The surface that the binder covers on thioredoxin domain-containing protein 17, from Anoplura, is made of loops and the helical stretches beside them. The binder is a 64-residue minibinder. Every structure and outcome here comes from prediction, not experiment.

Target sequence (possibly one domain of the protein): MITHHKVDGYENFLKLLGIIDCKGTVILYFCGSPNPVGLSWNPKCNRSGPIVHSVLKKNERKNFHFVHVGVGTYNEWNDPFCPFKTHKDIQLKHLPTIIYWRKPTRLCGTECCDQEKVNQMIENLP

Starting binder: MTLKEYLKEEGYSEKQQESAYSYLSALIKAGKEDKAYQLLEDSSPENREVMAKMIKLLIEELKQ

The predicted pose of the binder on its target:
């Protein structure tokens, strides 16, 4: 069973990650935070969302934590000291980004809109 | 073209389509088009184009 989490902001992300890191496999999905319309300010995030969720639904019997992380507004993301860009193990360069936490595997930008690449990452989870 | 048709062509889910329609139509029907356009201020250039088209299409749709 997939355990879904949704957090917004760096502090909330660190708090959640500290709780779940020891509890099994963690997949992190970073997006520009939603606006009041319910869409991200980053259109690639809006396109990747349905694709990622379709892959998760096909793999709902697997056991892992899936964390949807809002990194902040467009202006917060463009700050060169955005904490998601400077975190030693995350170092985001693109949005959206999917990270297999504690493994070298990640998908960046338009790769997160490629259903085959997202499938391969999730289907290969233990 | 309707707002939802445009979003469907752009690859947005039905949930995203409904959320955008519900929020924006409420603003436009209340005469608050300026509030709708304020959403562009904290958006990427690419997303500003998408959101501007969304608002324009919905205004035209609601006239009919």

The target's loops supply N35 to L39, W41, N42 and T73, and its helices supply P43, K44, N46, R47, P50, Y74 and N75. All substitutions are in the binder, and each design is built from and compared with the best design so far. The starting binder has no reliable placement on the target, so no contacts can be assigned to it.

## Design 1: Helix 4

E46R and N47D alter neighbouring charges in the binder's helix 4. What do they do to predicted binding?

Result: They impair it. The binder remains unplaced, so contacts offer no explanation.

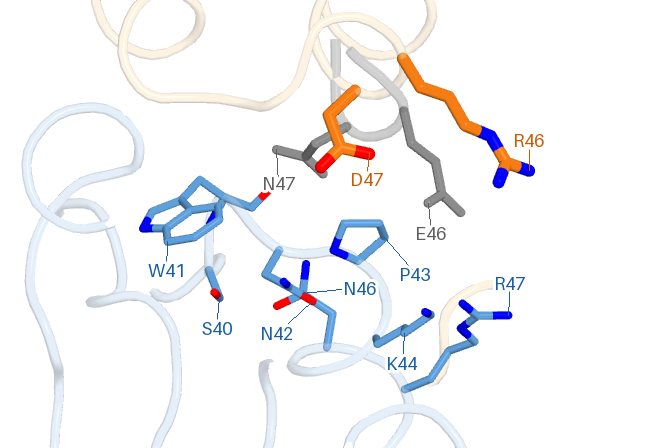
E46R and N47D near target W41, P43, K44 and R47, with old side chains gray, new ones orange and target residues blue. Each close-up shows one of several predicted models, with close polar atoms joined by dashes; the text counts only contacts that most of the models share.

## Design 2: Helix 2 and a loop

Y23W enlarges a ring in helix 2, L24I reshapes its neighbour, and S43T adds a methyl group in a loop. Does this variant enhance predicted binding?

Result: No, it reduces it. Again, no dependable interface emerges.

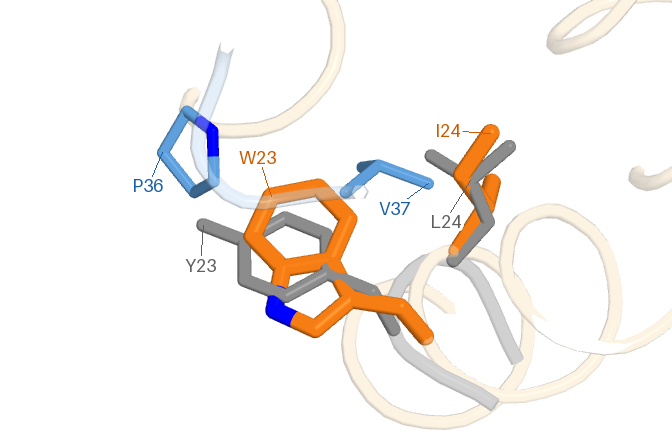
Y23W and L24I beside target P36 and V37.

## Design 3: A hydroxyl and two acids

Y23F removes a hydroxyl, D42V makes an acidic loop residue nonpolar, and E46K reverses a charge. Do they help or hurt?

Result: They hurt predicted binding. With the placement still uncertain, the cause is unknown.

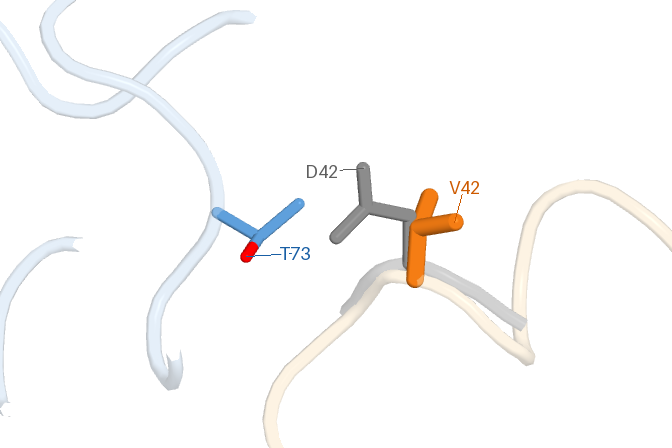
D42V near target T73, with the old binder laid onto the new pose.

## Design 4: Three helices

E10V, S19A and R48F put nonpolar side chains into helices 1, 2 and 4. Is this a predicted gain, a loss, or neutral?

Result: A loss. The extra nonpolar surface does not settle the binder on the target.

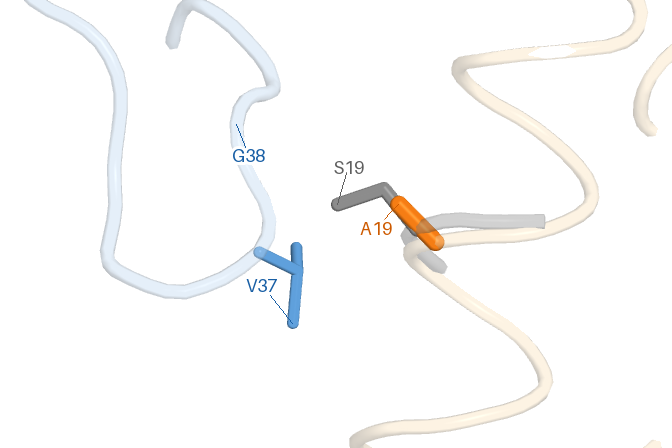
S19A beside target V37 and G38.

## Design 5: Glycine out, glycine in

G11L adds a side chain in a loop, while N47G removes one and K56E reverses a charge in helix 4. Is this variant predicted to bind more strongly or more weakly than the starting design?

Result: Far more strongly, and the binder now takes a definite position. Its L11 grazes target R47 and P50, its G47 lightly meets target W41 and P43, and its E56 makes no lasting contact. Glycine may let helix 4 approach the target closely, though no substitution is tested alone. All three carry forward in the new best design so far.

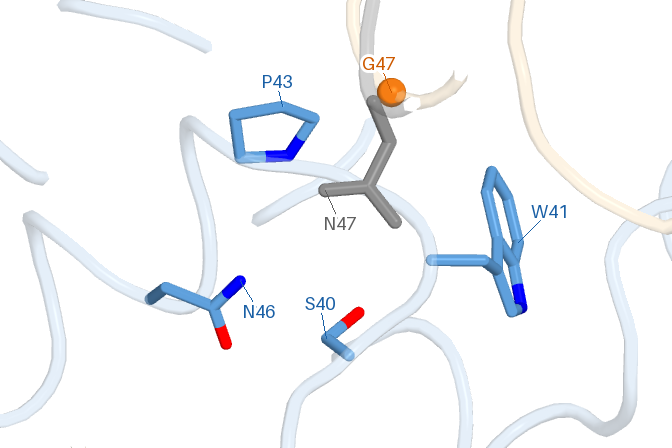
N47G beside target S40, W41, P43 and N46.

## Design 6: An acid and a tyrosine

Binder E10 forms a salt bridge with target R47, and binder Y23 rests against target P36 and V37. With E10N and Y23F, is binding predicted to drop?

Result: Yes, steeply, and the placement becomes unreliable. The ring survives, but the tyrosine hydroxyl and the charge pair are gone; their shares in the loss cannot be separated.

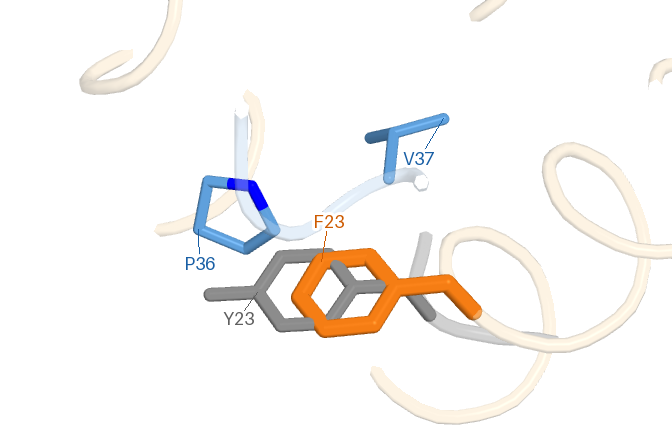
Y23F beside target P36 and V37.

## Design 7: Positions 8, 16 and 44

K8A trims a residue with no lasting target contact. Q16D replaces a glutamine that lies against target L39 and hydrogen-bonds to the backbone of target N46. S44N replaces a serine that meets target W41 and Y74 and bonds to the former's backbone. What do they do to predicted binding?

Result: They impair it greatly, leaving no trustworthy pose. Aspartate may be too short to stand in for glutamine.

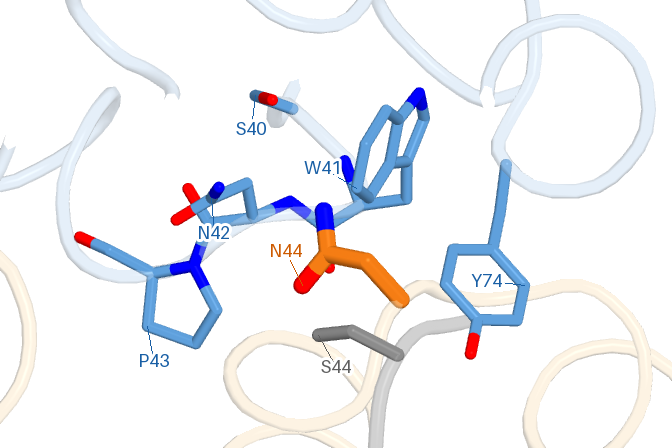
S44N near target W41 and Y74, with the variant laid onto the earlier design's pose.

## Design 8: Two serines and a tyrosine

S19I replaces a serine hydrogen-bonded to the backbone of target V37. It comes with Y23F, facing target P36 and V37, and S44N, facing target W41 and Y74. Does this variant enhance predicted binding?

Result: No, it reduces it sharply, and the binder loses its footing. Y23F is shared with design 6, which casts suspicion on it without isolating it.

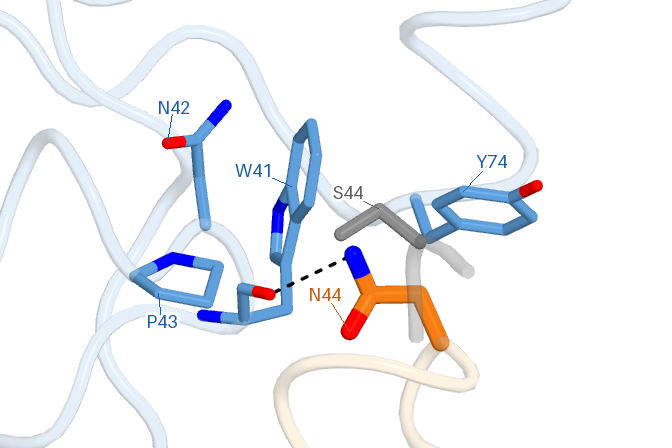
S44N beside target W41, N42, P43 and Y74.

## Design 9: Positions 16 and 46

Q16L changes the glutamine touching target L39 and N46. E46Y changes a glutamate that lies over target P43 and forms salt bridges with target K44 and R47. Do they help or hurt?

Result: They hurt predicted binding badly, and no clear interface remains. Leucine offers no side-chain hydrogen bond and tyrosine no negative charge, so either loss could be responsible.

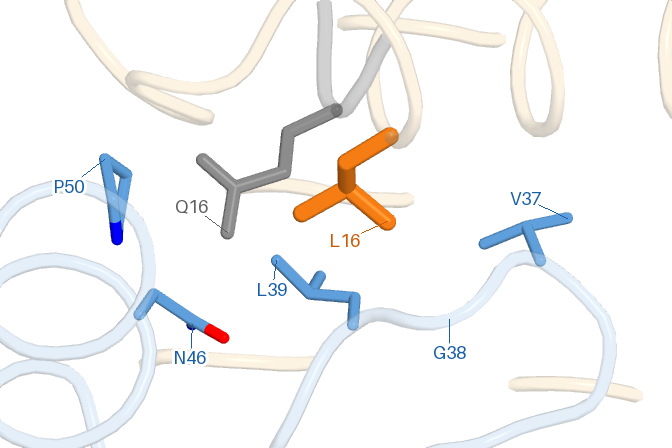
Q16L near target L39, N46 and P50.

## Design 10: Positions 23 and 47

Y23L removes the ring from beside target P36 and V37, and G47S adds a side chain where the binder skims target W41 and P43. Is this a predicted gain, a loss, or neutral?

Result: A large loss, with the placement in doubt. Leucine may cover the proline less well than a flat ring, or serine may crowd a close approach.

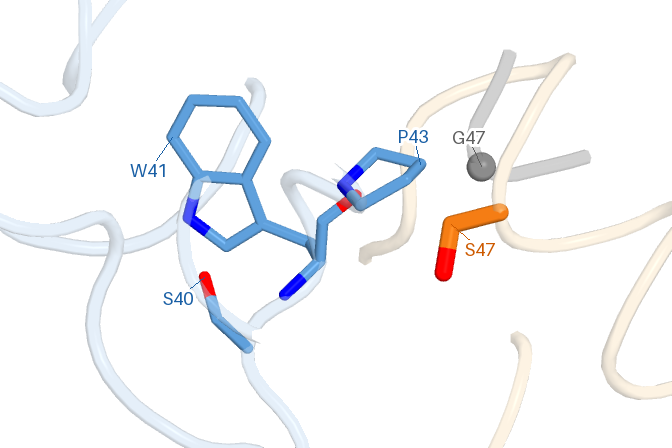
G47S beside target S40, W41 and P43.

## Design 11: Two leucines

Y23L, facing target P36 and V37, is paired with D42L. Binder D42 nestles against target T73 and N75, hydrogen-bonding to both and to the backbone of target Y74 and N75. Is this variant predicted to be stronger or weaker than the best design so far?

Result: Much weaker, with no settled pose. Leucine at 42 cannot accept those hydrogen bonds, a plausible cost on top of the missing ring.

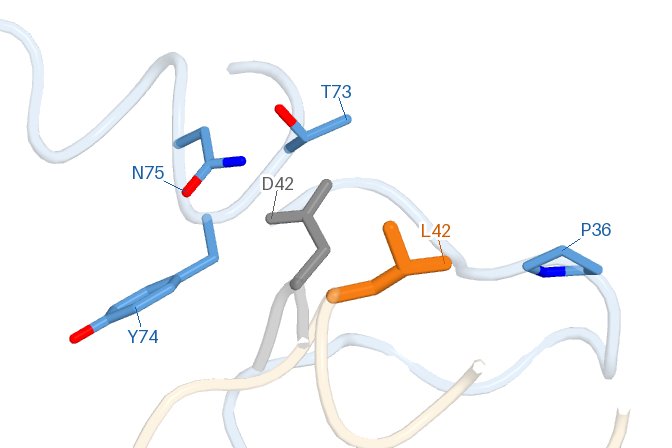
D42L near target T73, Y74 and N75.

## Design 12: Positions 12, 39 and 50

Binder Y12 lies across target L39, N46 and R47 and hydrogen-bonds to that asparagine. Binder L39 meets target P36, and binder V50 meets target P43. With Y12K, L39Y and V50M, is binding predicted to drop?

Result: Yes, by a wide margin, and the pose dissolves. Lysine brings positive charge toward target R47, while the two larger side chains may fit the prolines poorly.

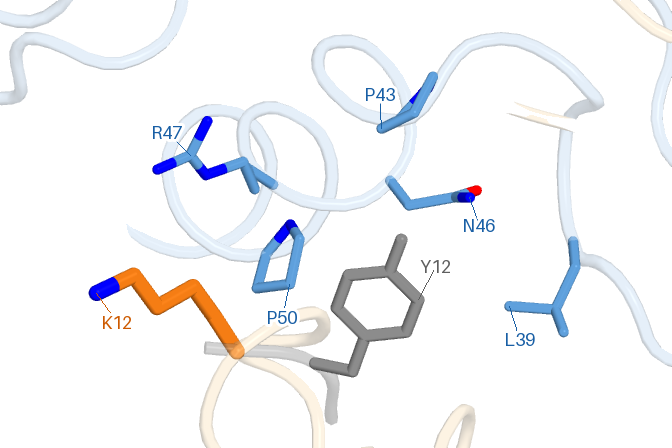
Y12K near target L39, N46 and R47.

## Design 13: Two glutamates

E10K changes the salt-bridge partner of target R47, and E41Y changes a helix 3 residue that just brushes target N75. What do they do to predicted binding?

Result: They impair it severely, leaving the binder unplaced. Repulsion between the new lysine and target R47 is a possible cause, though the tyrosine may contribute.

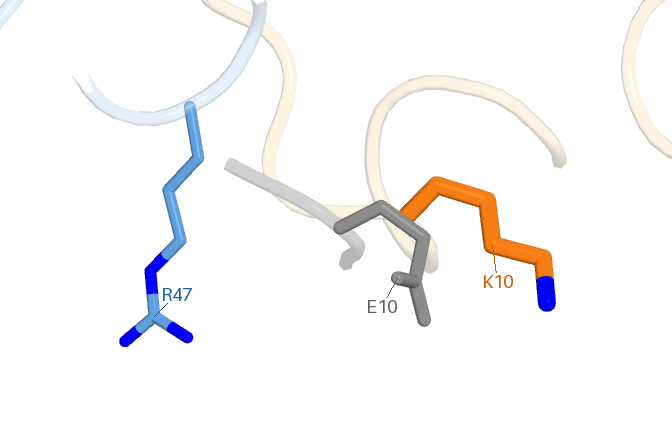
E10K beside target R47.

## Design 14: An alanine and two serines

A20V enlarges a residue in light contact with target V37 and L39. S43A and S44E change serines beside target W41 and Y74, the first glancing off them, the second pressed close and bonded to the tryptophan's backbone. Does this variant enhance predicted binding?

Result: No, it reduces it greatly, and no reliable pose survives. A long, charged glutamate may sit badly against the two aromatic rings.

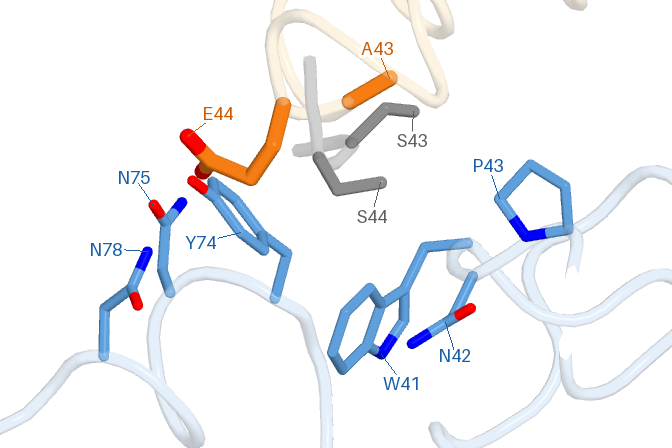
S43A and S44E near target W41 and Y74, with the variant laid onto the earlier design's pose.

## Design 15: Two acids and a serine

E10N and E46L replace the acids paired with target R47, the latter also with target K44. S19T alters the serine bonded to the backbone of target V37. Do they help or hurt?

Result: They hurt predicted binding heavily, and the placement is lost. Removing both acids probably leaves this positive patch without a partner.

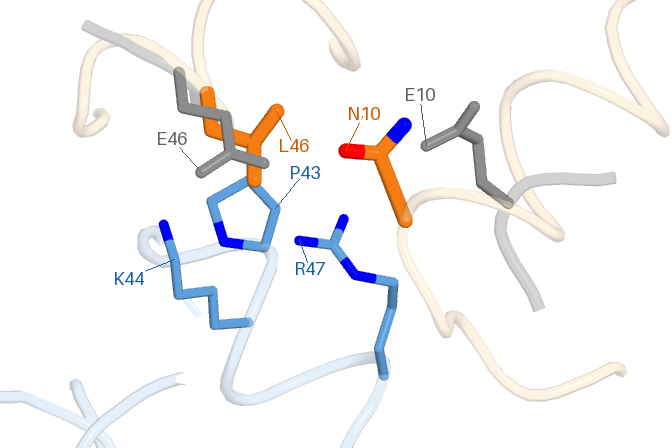
E10N and E46L near target P43, K44 and R47, with the variant laid onto the earlier design's pose.

## Design 16: Two asparagines

D42N changes the aspartate hydrogen-bonded to target T73, Y74 and N75, and S44N changes the serine against target W41 and Y74. Is this a predicted gain, a loss, or neutral?

Result: A gain, and both carry forward. Binder N42 lets go of target T73 but still touches target N75 and bonds to the backbone of target Y74 and N75, so a charge seems unnecessary here. Binder N44 gives up the serine's hydrogen bond and rests against target W41, N42 and Y74.

The contacts do not clearly explain the gain. S44N also appears in designs 7 and 8, so its effect may depend on its companions.

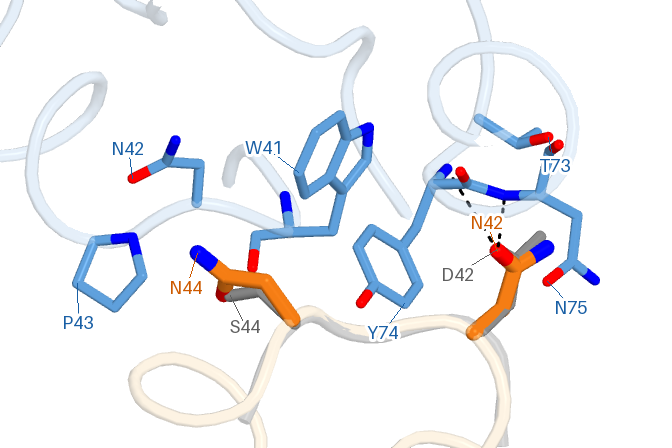
D42N and S44N among target W41, N42, T73, Y74 and N75.

## Design 17: Positions 19 and 39

S19I replaces the serine bonded to the backbone of target V37, and L39A shortens the leucine against target P36. Is this variant predicted to be stronger or weaker than the best design so far?

Result: Far weaker, with no dependable placement. Alanine may leave the target's proline uncovered.

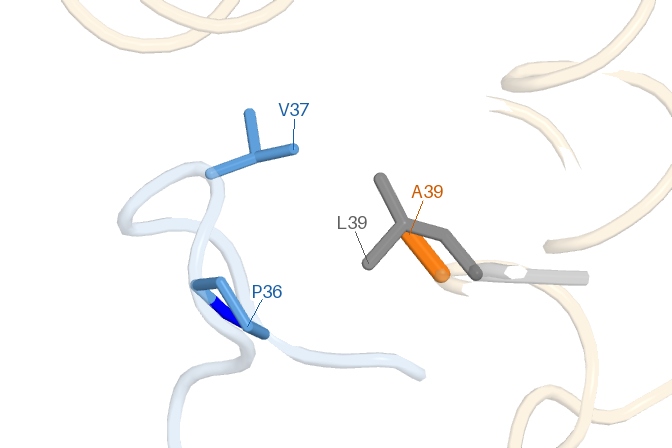
L39A near target P36 and V37, with the variant laid onto the earlier design's pose.

## Design 18: Positions 10, 11 and 19

E10N removes a salt bridge to target R47, L11M changes the leucine grazing target R47 and P50, and S19I removes the hydrogen bond to target V37. Is binding predicted to drop?

Result: No, it is predicted to rise, and all three carry forward. Binder N10 only brushes target R47, but binder M11 now lies against it. Binder I19 settles on target V37, which binder L24 no longer touches.

Nonpolar contact may outweigh the lost polar bonds, though the credit cannot be divided. Evidently E10N and S19I are tolerated in this setting, which points toward L39A as the trouble in design 17.

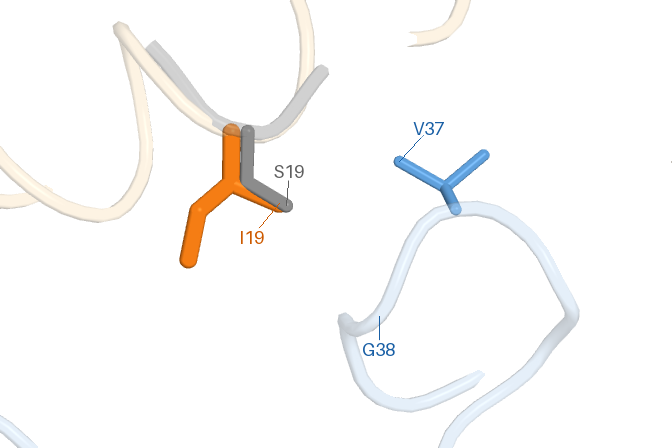
S19I beside target V37 and G38.

## Design 19: Positions 42 and 44

N42F replaces the asparagine bonded to the backbone of target Y74 and N75, and N44V replaces the one against target W41 and Y74. What do they do to predicted binding?

Result: They impair it greatly, and the pose is no longer reliable. Like leucine in design 11, phenylalanine at 42 probably leaves the target's backbone without a hydrogen-bond partner.

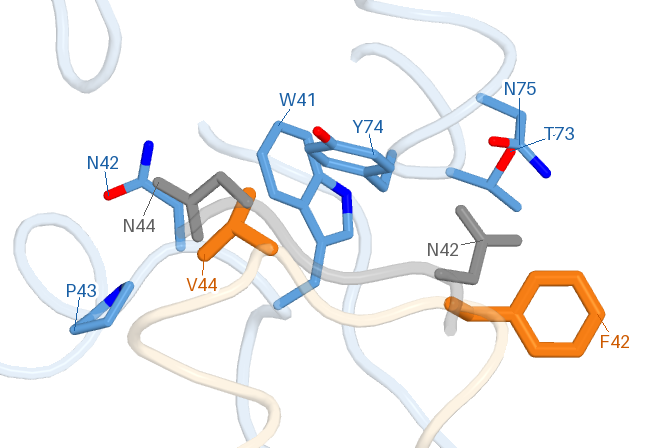
N42F and N44V near target W41, Y74 and N75.

## What this target wants

Design 18 is the best overall, with a confidently modelled interface and far better predicted binding than the start. It carries E10N, G11M, S19I, D42N, S44N, N47G and K56E.

Final binder: MTLKEYLKENMYSEKQQEIAYSYLSALIKAGKEDKAYQLLENSNPEGREVMAKMIELLIEELKQ

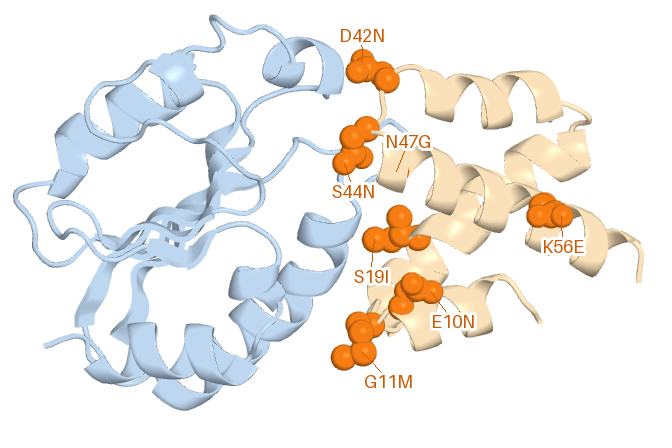
The final complex, with the target pale blue, the binder pale orange and side chains that differ from the start as orange spheres.

The predictions favor nonpolar cover for the target's P36 and V37, supplied by binder I19, Y23 and L39. At the target's helix, they favor binder Y12 and Q16 for touching target L39 and hydrogen-bonding to target N46, with binder S13 and Q16 against target P50. Binder V50 covers target P43, with glycine at binder 47 close by.

The target's K44 and R47 appear to want an acid at binder 46, while the acid at binder 10 can go when M11 and I19 come in. Compact polar residues suit binder 42 and 44, with asparagines bonding to the backbone of target Y74 and N75 and resting against target W41 and Y74, respectively.

The predictions argue against lysines facing target R47, nonpolar residues at binder 42, and replacing binder Y12, Q16, Y23, L39 or E46. Because every design combines substitutions, these preferences remain inferences.